# Nanobody mutations against an archaeal DUF552 protein

The target was the DUF552 domain-containing protein from a Candidatus Aenigmatarchaeota archaeon.

Target sequence: MALRDFLPRKKEEVGEEEIKVIDEERVKEEEKIKIKIEKLVKSEDVDKIIRFARQMVVIVKTQELQKKDFGYMQTLIEKLKRNCKQNKIDIVGTQDGYLILAPSFVEIARE

Starting nanobody (numbered sequentially along the chain): DVQLVESGGGLVQPGGSLRLSCAASESIANFFGMAWYRQGPGEQRELVAVIVGLRSTYYADSVKGRFTISRDNAKNMVYLLMSNLRPEDTAVYYCNRGENGPWGQGTQVTVSS

Folding the sequences together gives this model.
């Protein structure tokens, strides 16, 4: 599976001044958007995940708890959902059993 | 608040098949995971199958390869397709979101020769 490249390209500017050629068109090396992968196994993981998700995209693996303790997994997910709401973090579950958390400046597109 | 109603049980011969259904009173698209449990005579309730999302599934060893859990978010249904049934599968079957909230009445599956 390949993650999409989110590096934005510098858009072309339509400058009609002759000096625009001299003003260098820089292909800006973009600051990379961080994506962190975390496991959800215990209550302390919720706080850690929220701290990261304030500033970066976090992908959360739930597979360990799915097998070991499905009930506890649901309890932790509800705690995580409440914290996301309180911190303006968007959260969605994937069809393959991951959670994606995005900070307020990142939009998770839905259809 | 959310009601989950199991159906589709019945009497079946060994080797037979049944599809259990779990109907929800509100959208299950909001539920990250759903599970089927069963309780046989004189036994404790045991986890049978789990579905998280649409494709992340886990099964008890005793049913692996014979049972398939699935969900249809458009119909608000969770299913358990049971194949090659054995007398040991006789039980009341329940769906749940991880034991939070009350259990429904379940649906009886009886496998007898």
């Amino acid at each position: 599976m390949a993650l999409r490249d989110f590096l934005p390209r510098k858009k072309e500017e339509v400058g009609e001044e002759e000096i625009k050629v001299i003003d260098e068109e820089r292909v800006k090396e973009e600051e990379k958007i961080k994506i962190k992968i975390e496991k959800l196994v215990k209550s302390e993981d919720v706080d850690k995940i929220i701290r990261f998700a304030r500033q970066m995209v976090v992908i959360v693996k739930t597979q360990e708890l799915q097998k070991k303790d499905f009930g506890y997994m649901q309890t932790l997910i509800e705690k995580l959902k409440r914290n996301c709401k309180q911190n303006k973090i968007d959260i969605v579950g994937t069809q393959d059993g991951y959670l994606i958390l995005a900070p307020s400046f990142v939009e998770i597109a839905r259809e | 608040d959310v009601q989950l109603v199991e159906s589709g049980g019945g009497l079946v011969q060994p080797g037979g098949s049944l599809r259990l259904s779990c109907a929800a009173s509100e959208s299950i698209a909001n539920f990250f995971g759903m599970a089927w449990y069963r309780q046989g005579p004189g036994e404790q309730r045991e986890l049978v199958a789990v579905i998280v999302g649409l494709r992340s599934t886990y099964y008890a060893d005793s049913v692996k390869g014979r049972f398939t859990i699935s969900r249809d978010n458009a119909k608000n249904m969770v299913y358990l397709l049971m194949s090659n049934l054995r007398p040991e599968d006789t039980a009341v079957y329940y769906c749940n979101r991880g034991e939070n909230g009350p259990w429904g009445q379940g649906t009886q599956v009886t496998v007898s020769s």

All structures and outcomes here were computed by structure prediction, and binding was never measured.

## Around the target's Phe70 and Gln74

The first design combined G33H in CDR1 with Y58N in CDR2. The backbone of Gly33 had hydrogen-bonded to target Gln74, and Tyr58 had rested against target Lys67. The modelled interface deteriorated sharply relative to the start. No reliable pose emerged, and this design alone could not separate the two mutations.

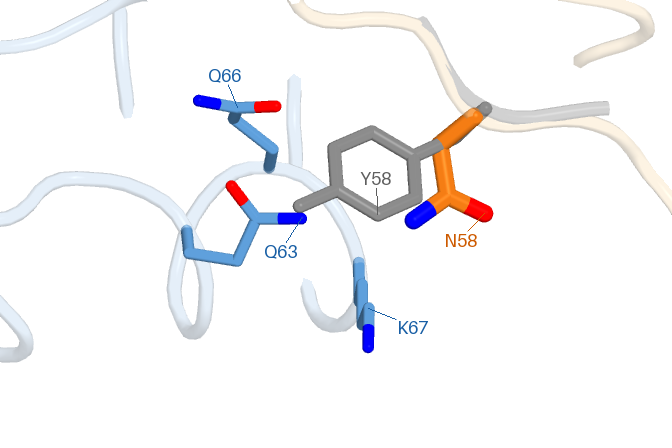
Y58N beside target Gln63, Gln66 and Lys67, with the old side chain gray, the new one orange and target residues blue. Each close-up shows one of several predicted models, with close polar atoms joined by dashes; a bond that most other predictions lack is treated as absent in the text.

R97W, also made in the starting nanobody, replaced a CDR3 arginine whose backbone hydrogen-bonded to target Gln74. It was predicted to be harmless but no help, and was not kept. Trp97 only grazed target Phe70 and Gln74, suggesting that neither side chain contributed much.

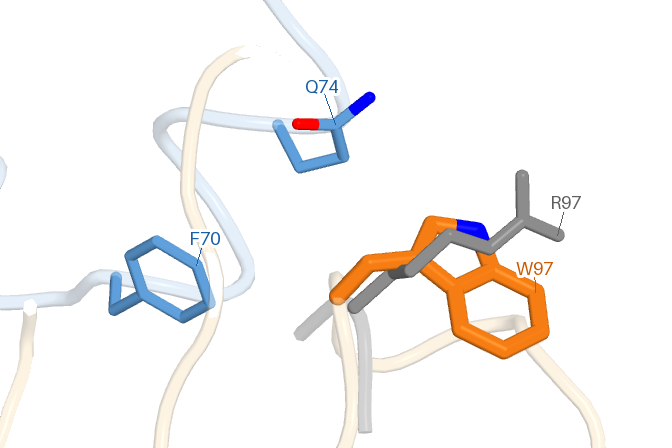
R97W near target Phe70 and Gln74.

Next, F32W was paired with L54Q. Phe32 had nestled among target Thr62, Ile77, Gly93, Gly97, Tyr98 and Leu99, while Leu54 lay against target Gln95, their backbones hydrogen-bonded. The modelled interface improved, and this became the running best. Trp32 kept the pocket contacts and hydrogen-bonded to the backbone of target Thr94, which a phenyl ring cannot do. Gln54 added a hydrogen bond from its backbone to target Gln95, although binder Arg55 lost one to that residue. Either mutation, or both, could explain the gain.

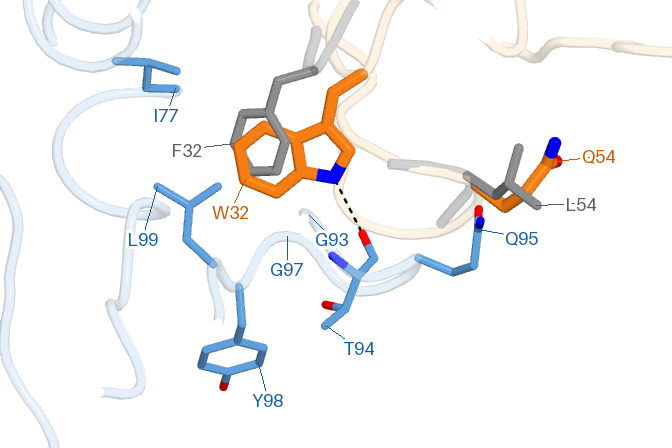
F32W and L54Q with target Ile77, Gly93, Thr94, Gln95, Gly97, Tyr98 and Leu99.

A35Q lengthened a CDR1 side chain that touched target Phe70. Against the new running best, it was computed to be highly unfavorable. Gln35 still met the ring, but a long polar side chain probably suited this hydrophobic spot less than a methyl group did.

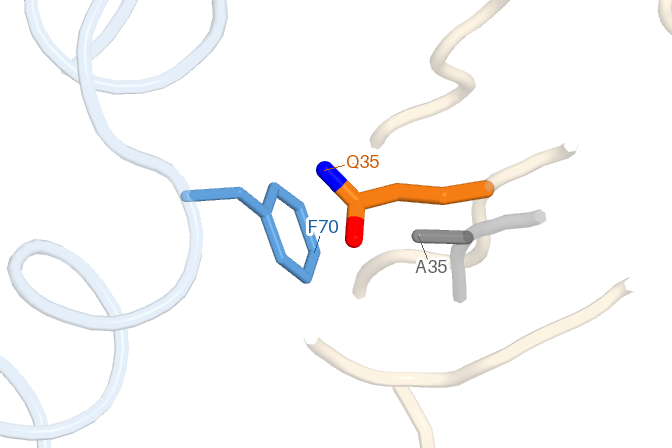
A35Q next to target Phe70.

## CDR2 and CDR3

G53S and S56V were tried together. Gly53 had lightly brushed target Thr94 and Gln95, while Ser56 hydrogen-bonded to target Gln66 and touched Asp96. The pair was predicted to weaken binding. Ser53 bonded to the backbone of target Gln95, and CDR1 gained contacts, but Val56 could not bond to Gln66. Binder Trp32 also lost its bond to target Thr94, and binder Gln54 its backbone pairing with Gln95, suggesting that the loops had shifted.

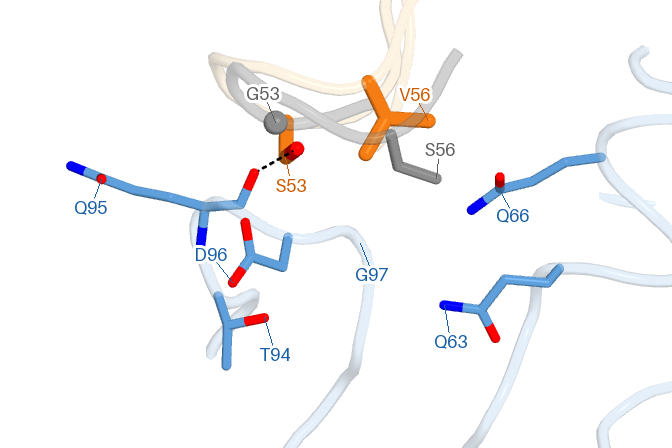
G53S and S56V among target Gln63, Gln66 and Thr94 to Gly97.

V50Y put an aromatic ring where valine had contacted target Phe70. The modelled interaction got weaker. Tyr50 retained that contact and hydrogen-bonded to the backbones of target Gln66 and Lys67, but binder Leu47 lost touch with Phe70, and binder Tyr58 with Lys67. The larger side chain probably crowded its neighbors out.

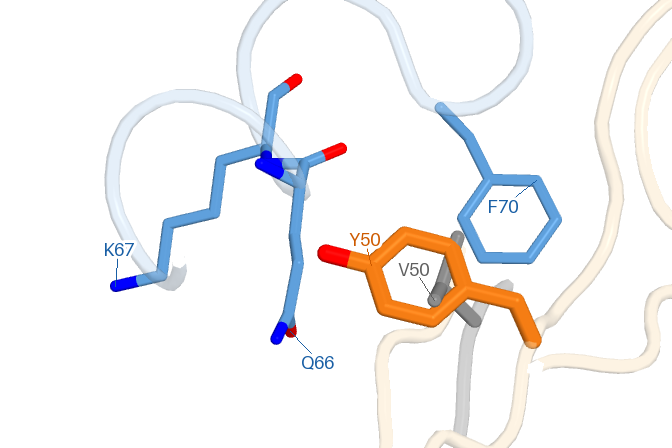
V50Y with target Gln66, Lys67 and Phe70.

Another design joined R55S to G98S. Arg55 had formed a salt bridge with target Asp96 and paired backbones with Gln95, whereas Gly98 only skimmed target Phe70, Gly71 and Gln74. The combination was computed to be unfavorable. Ser55 kept the pairing and added a bond to Gln95, but lacked the salt bridge. Ser98 made no lasting contact, and binder Glu99 came close to target Asp69. The missing bridge or repulsion between these acids could have been responsible.

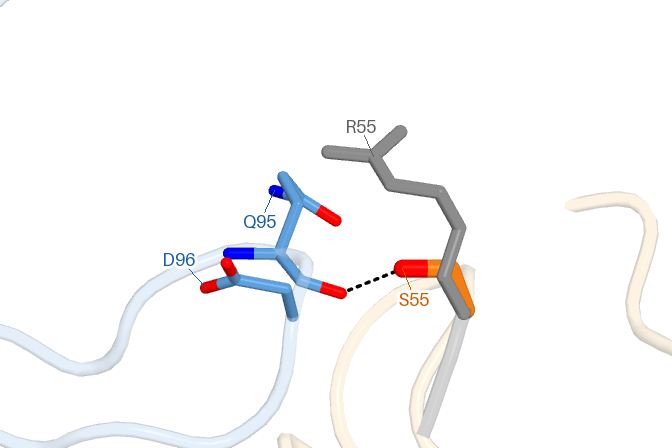
R55S beside target Gln95 and Asp96.

S56G removed the side chain of the serine that bonded to target Gln66 and leaned on Asp96. The modelled interface deteriorated. Gly56 made only glancing contacts, which suggested that the hydroxyl mattered, though extra loop flexibility may have contributed.

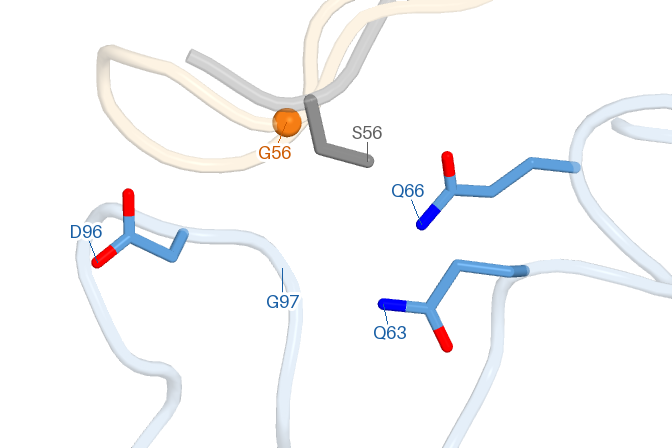
S56G near target Gln63, Gln66, Asp96 and Gly97.

In CDR3, G98Q replaced the glycine lying at the edge of target Phe70, Gly71 and Gln74. This was predicted to be very harmful. The nanobody could not be placed with confidence, so no contacts explained the result; there may simply have been too little room.

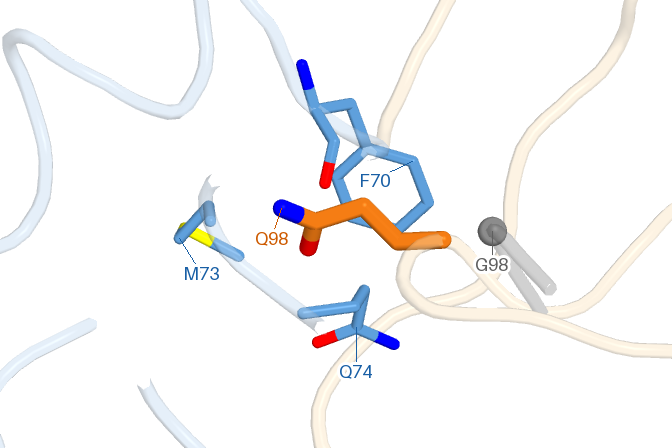
G98Q, overlaid on the earlier design's pose, with target Phe70, Met73 and Gln74.

## The target's helical face from Gln66 to Gln74

Y58N was then made alone, replacing the ring that lay against target Lys67. The modelled interaction got stronger, and the mutation joined F32W and L54Q in the running best. Asn58 still touched Lys67 and also hydrogen-bonded to target Gln66, so a compact amide appeared to suit this polar patch. That pointed to G33H as the likely problem in the first design, although the backgrounds differed.

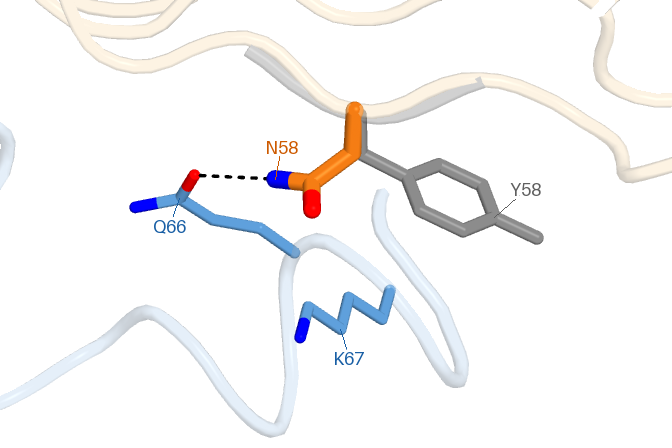
Y58N with target Gln66 and Lys67.

V52T exchanged a methyl for a hydroxyl on a CDR2 valine that contacted target Gln66. It was predicted to weaken binding greatly. There was no trustworthy pose to inspect, but because the two residues are so similar in shape, the cost of burying a polar group was a plausible cause.

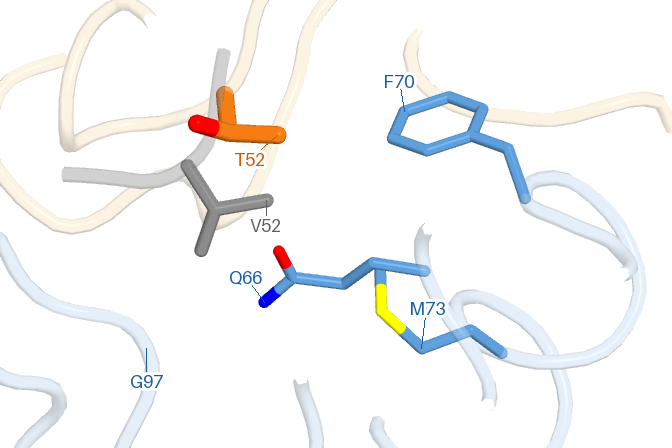
V52T among target Gln66, Phe70, Met73 and Gly97.

G33L came together with E99D. In the running best, Gly33 scarcely reached target Phe70 and Gln74, and Glu99 had no consistent target partner. The modelled interface deteriorated severely. Leu33 pressed against target Phe70, Met73 and Gln74, Asp99 stayed unengaged, and binder Arg97 lost its backbone bond to Gln74. Although binder Val52 gained contacts, bulk at position 33 may have disturbed the fit, as suspected for histidine. Neither substitution there was tested alone.

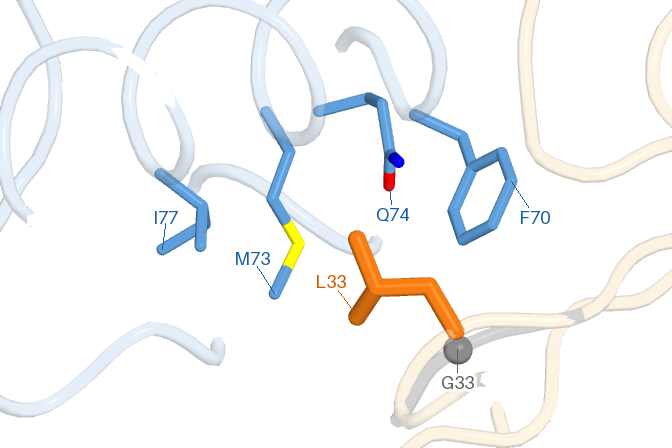
G33L with target Phe70, Met73, Gln74 and Ile77.

## The target's Gln95–Asp96 loop and its surroundings

R55V replaced the arginine that bridged to target Asp96 and paired backbones with Gln95. The modelled interaction got much weaker. Val55 preserved the pairing but set a nonpolar group against Asp96, probably leaving the carboxylate short of a polar partner.

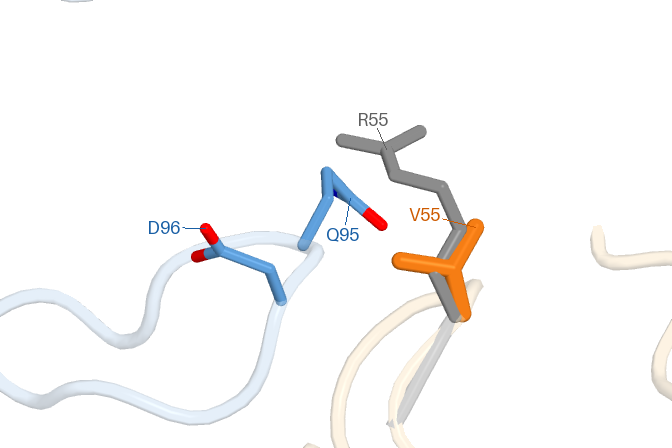
R55V beside target Gln95 and Asp96.

W32L changed the CDR1 residue that occupied the pocket around target Ile77 and Leu99 and bonded to Thr94. It was computed to be strongly unfavorable. Leu32 reached target Ile77, Gly93 and Leu99, but lost Thr62, Gly97, Tyr98 and the hydrogen bond. Leucine seemed too small for the pocket, and contacts gained elsewhere did not compensate.

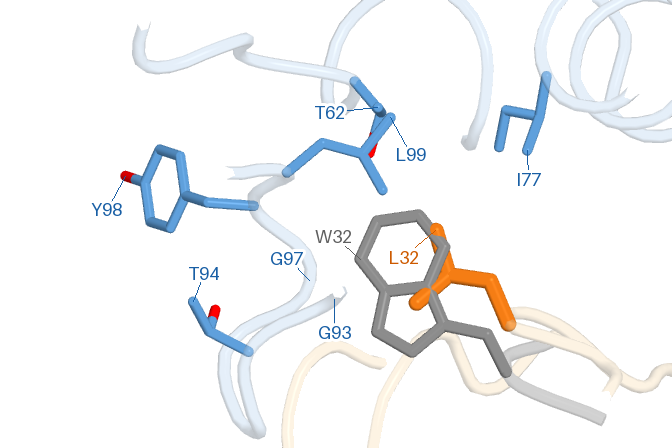
W32L among target Thr62, Ile77, Gly93, Thr94, Gly97, Tyr98 and Leu99.

G53D and S56A revisited the glycine near target Thr94 and Gln95 and the serine bonded to target Gln66. Together they were predicted to be very harmful, and the pose became uncertain. Loss of the hydroxyl, loss of glycine's flexibility and a new negative charge near target Asp96 were all possible causes.

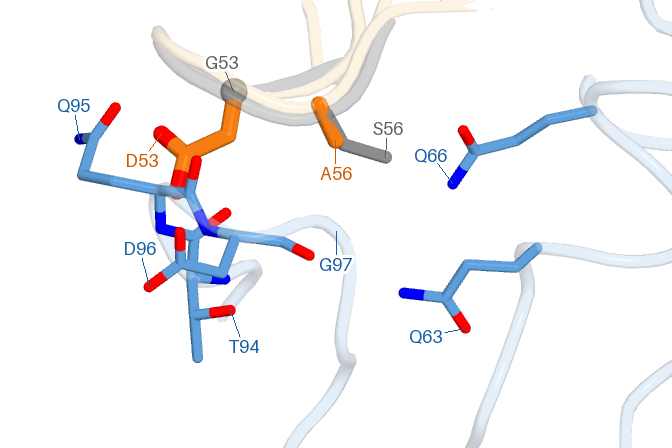
G53D and S56A, overlaid on the earlier design's pose, with target Gln63, Gln66 and Thr94 to Gly97.

R55N put a neutral amide in place of the arginine salt-bridged to target Asp96. Predicted binding was essentially unchanged, and the running best kept arginine. Asn55 maintained the backbone pairing with target Gln95 and hydrogen-bonded to Asp96. Since neither serine nor valine had bonded to Asp96, a polar link to it appeared more important than positive charge.

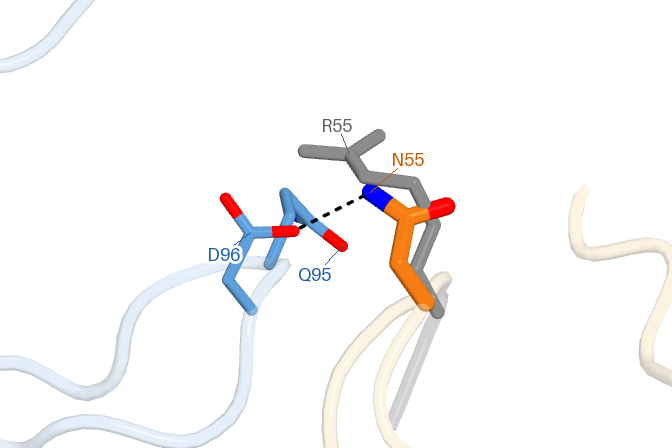
R55N beside target Gln95 and Asp96.

V50T introduced a hydroxyl into the valine resting on target Phe70. It was predicted to strengthen binding and was carried forward. Thr50 kept the ring contact and hydrogen-bonded to target Gln66, apparently adding polarity without tyrosine's crowding. The backbones of binder Gly33 and Ser56 also bonded to target Gln74 and Gln66, respectively, and binder Val52 reached target Met73.

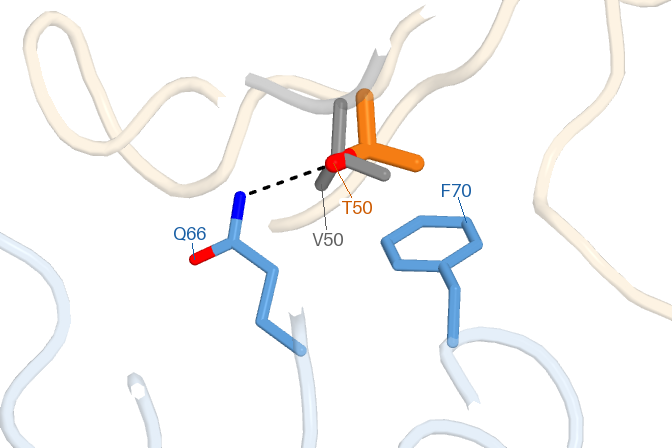
V50T with target Gln66 and Phe70.

## The interface as a whole

The best design overall carried F32W, V50T, L54Q and Y58N. Its modelled interface was greatly improved over the start and was predicted with confidence.

Final nanobody: DVQLVESGGGLVQPGGSLRLSCAASESIANFWGMAWYRQGPGEQRELVATIVGQRSTNYADSVKGRFTISRDNAKNMVYLLMSNLRPEDTAVYYCNRGENGPWGQGTQVTVSS

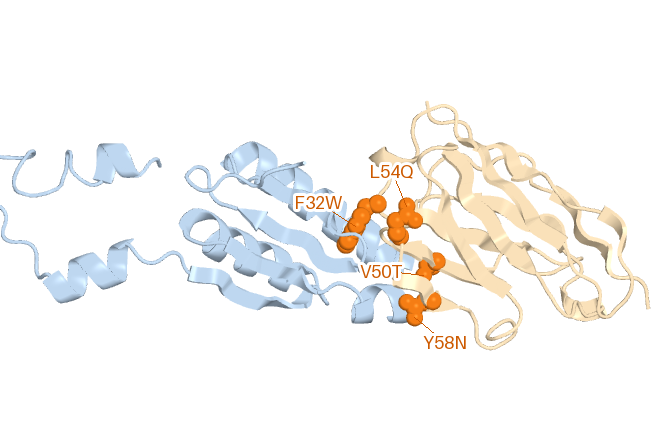
The final complex, with the target pale blue, the binder pale orange and the mutated side chains as orange spheres.

The predictions favored a large aromatic at binder position 32, where tryptophan both filled the target's pocket and bonded to its Thr94. Along the target's Gln95–Asp96 loop, they favored backbone pairing through binder positions 54 and 55, with arginine or asparagine at 55 to engage Asp96. Near target Gln66 and Lys67, they preferred compact polar side chains: Thr50, Ser56 and Asn58. Small nonpolar residues suited the adjoining hydrophobic patch, with Ala35 against target Phe70 and Val52 against target Met73.

The changes to avoid, by these predictions, were added bulk at binder positions 35, 50 and 98, a smaller aliphatic residue at 32, a hydroxyl at 52, a nonpolar residue at 55 and removal of the hydroxyl at 56. Keeping the binder's Gly33 and Gly53 also looked preferable, though that evidence came only from paired mutations.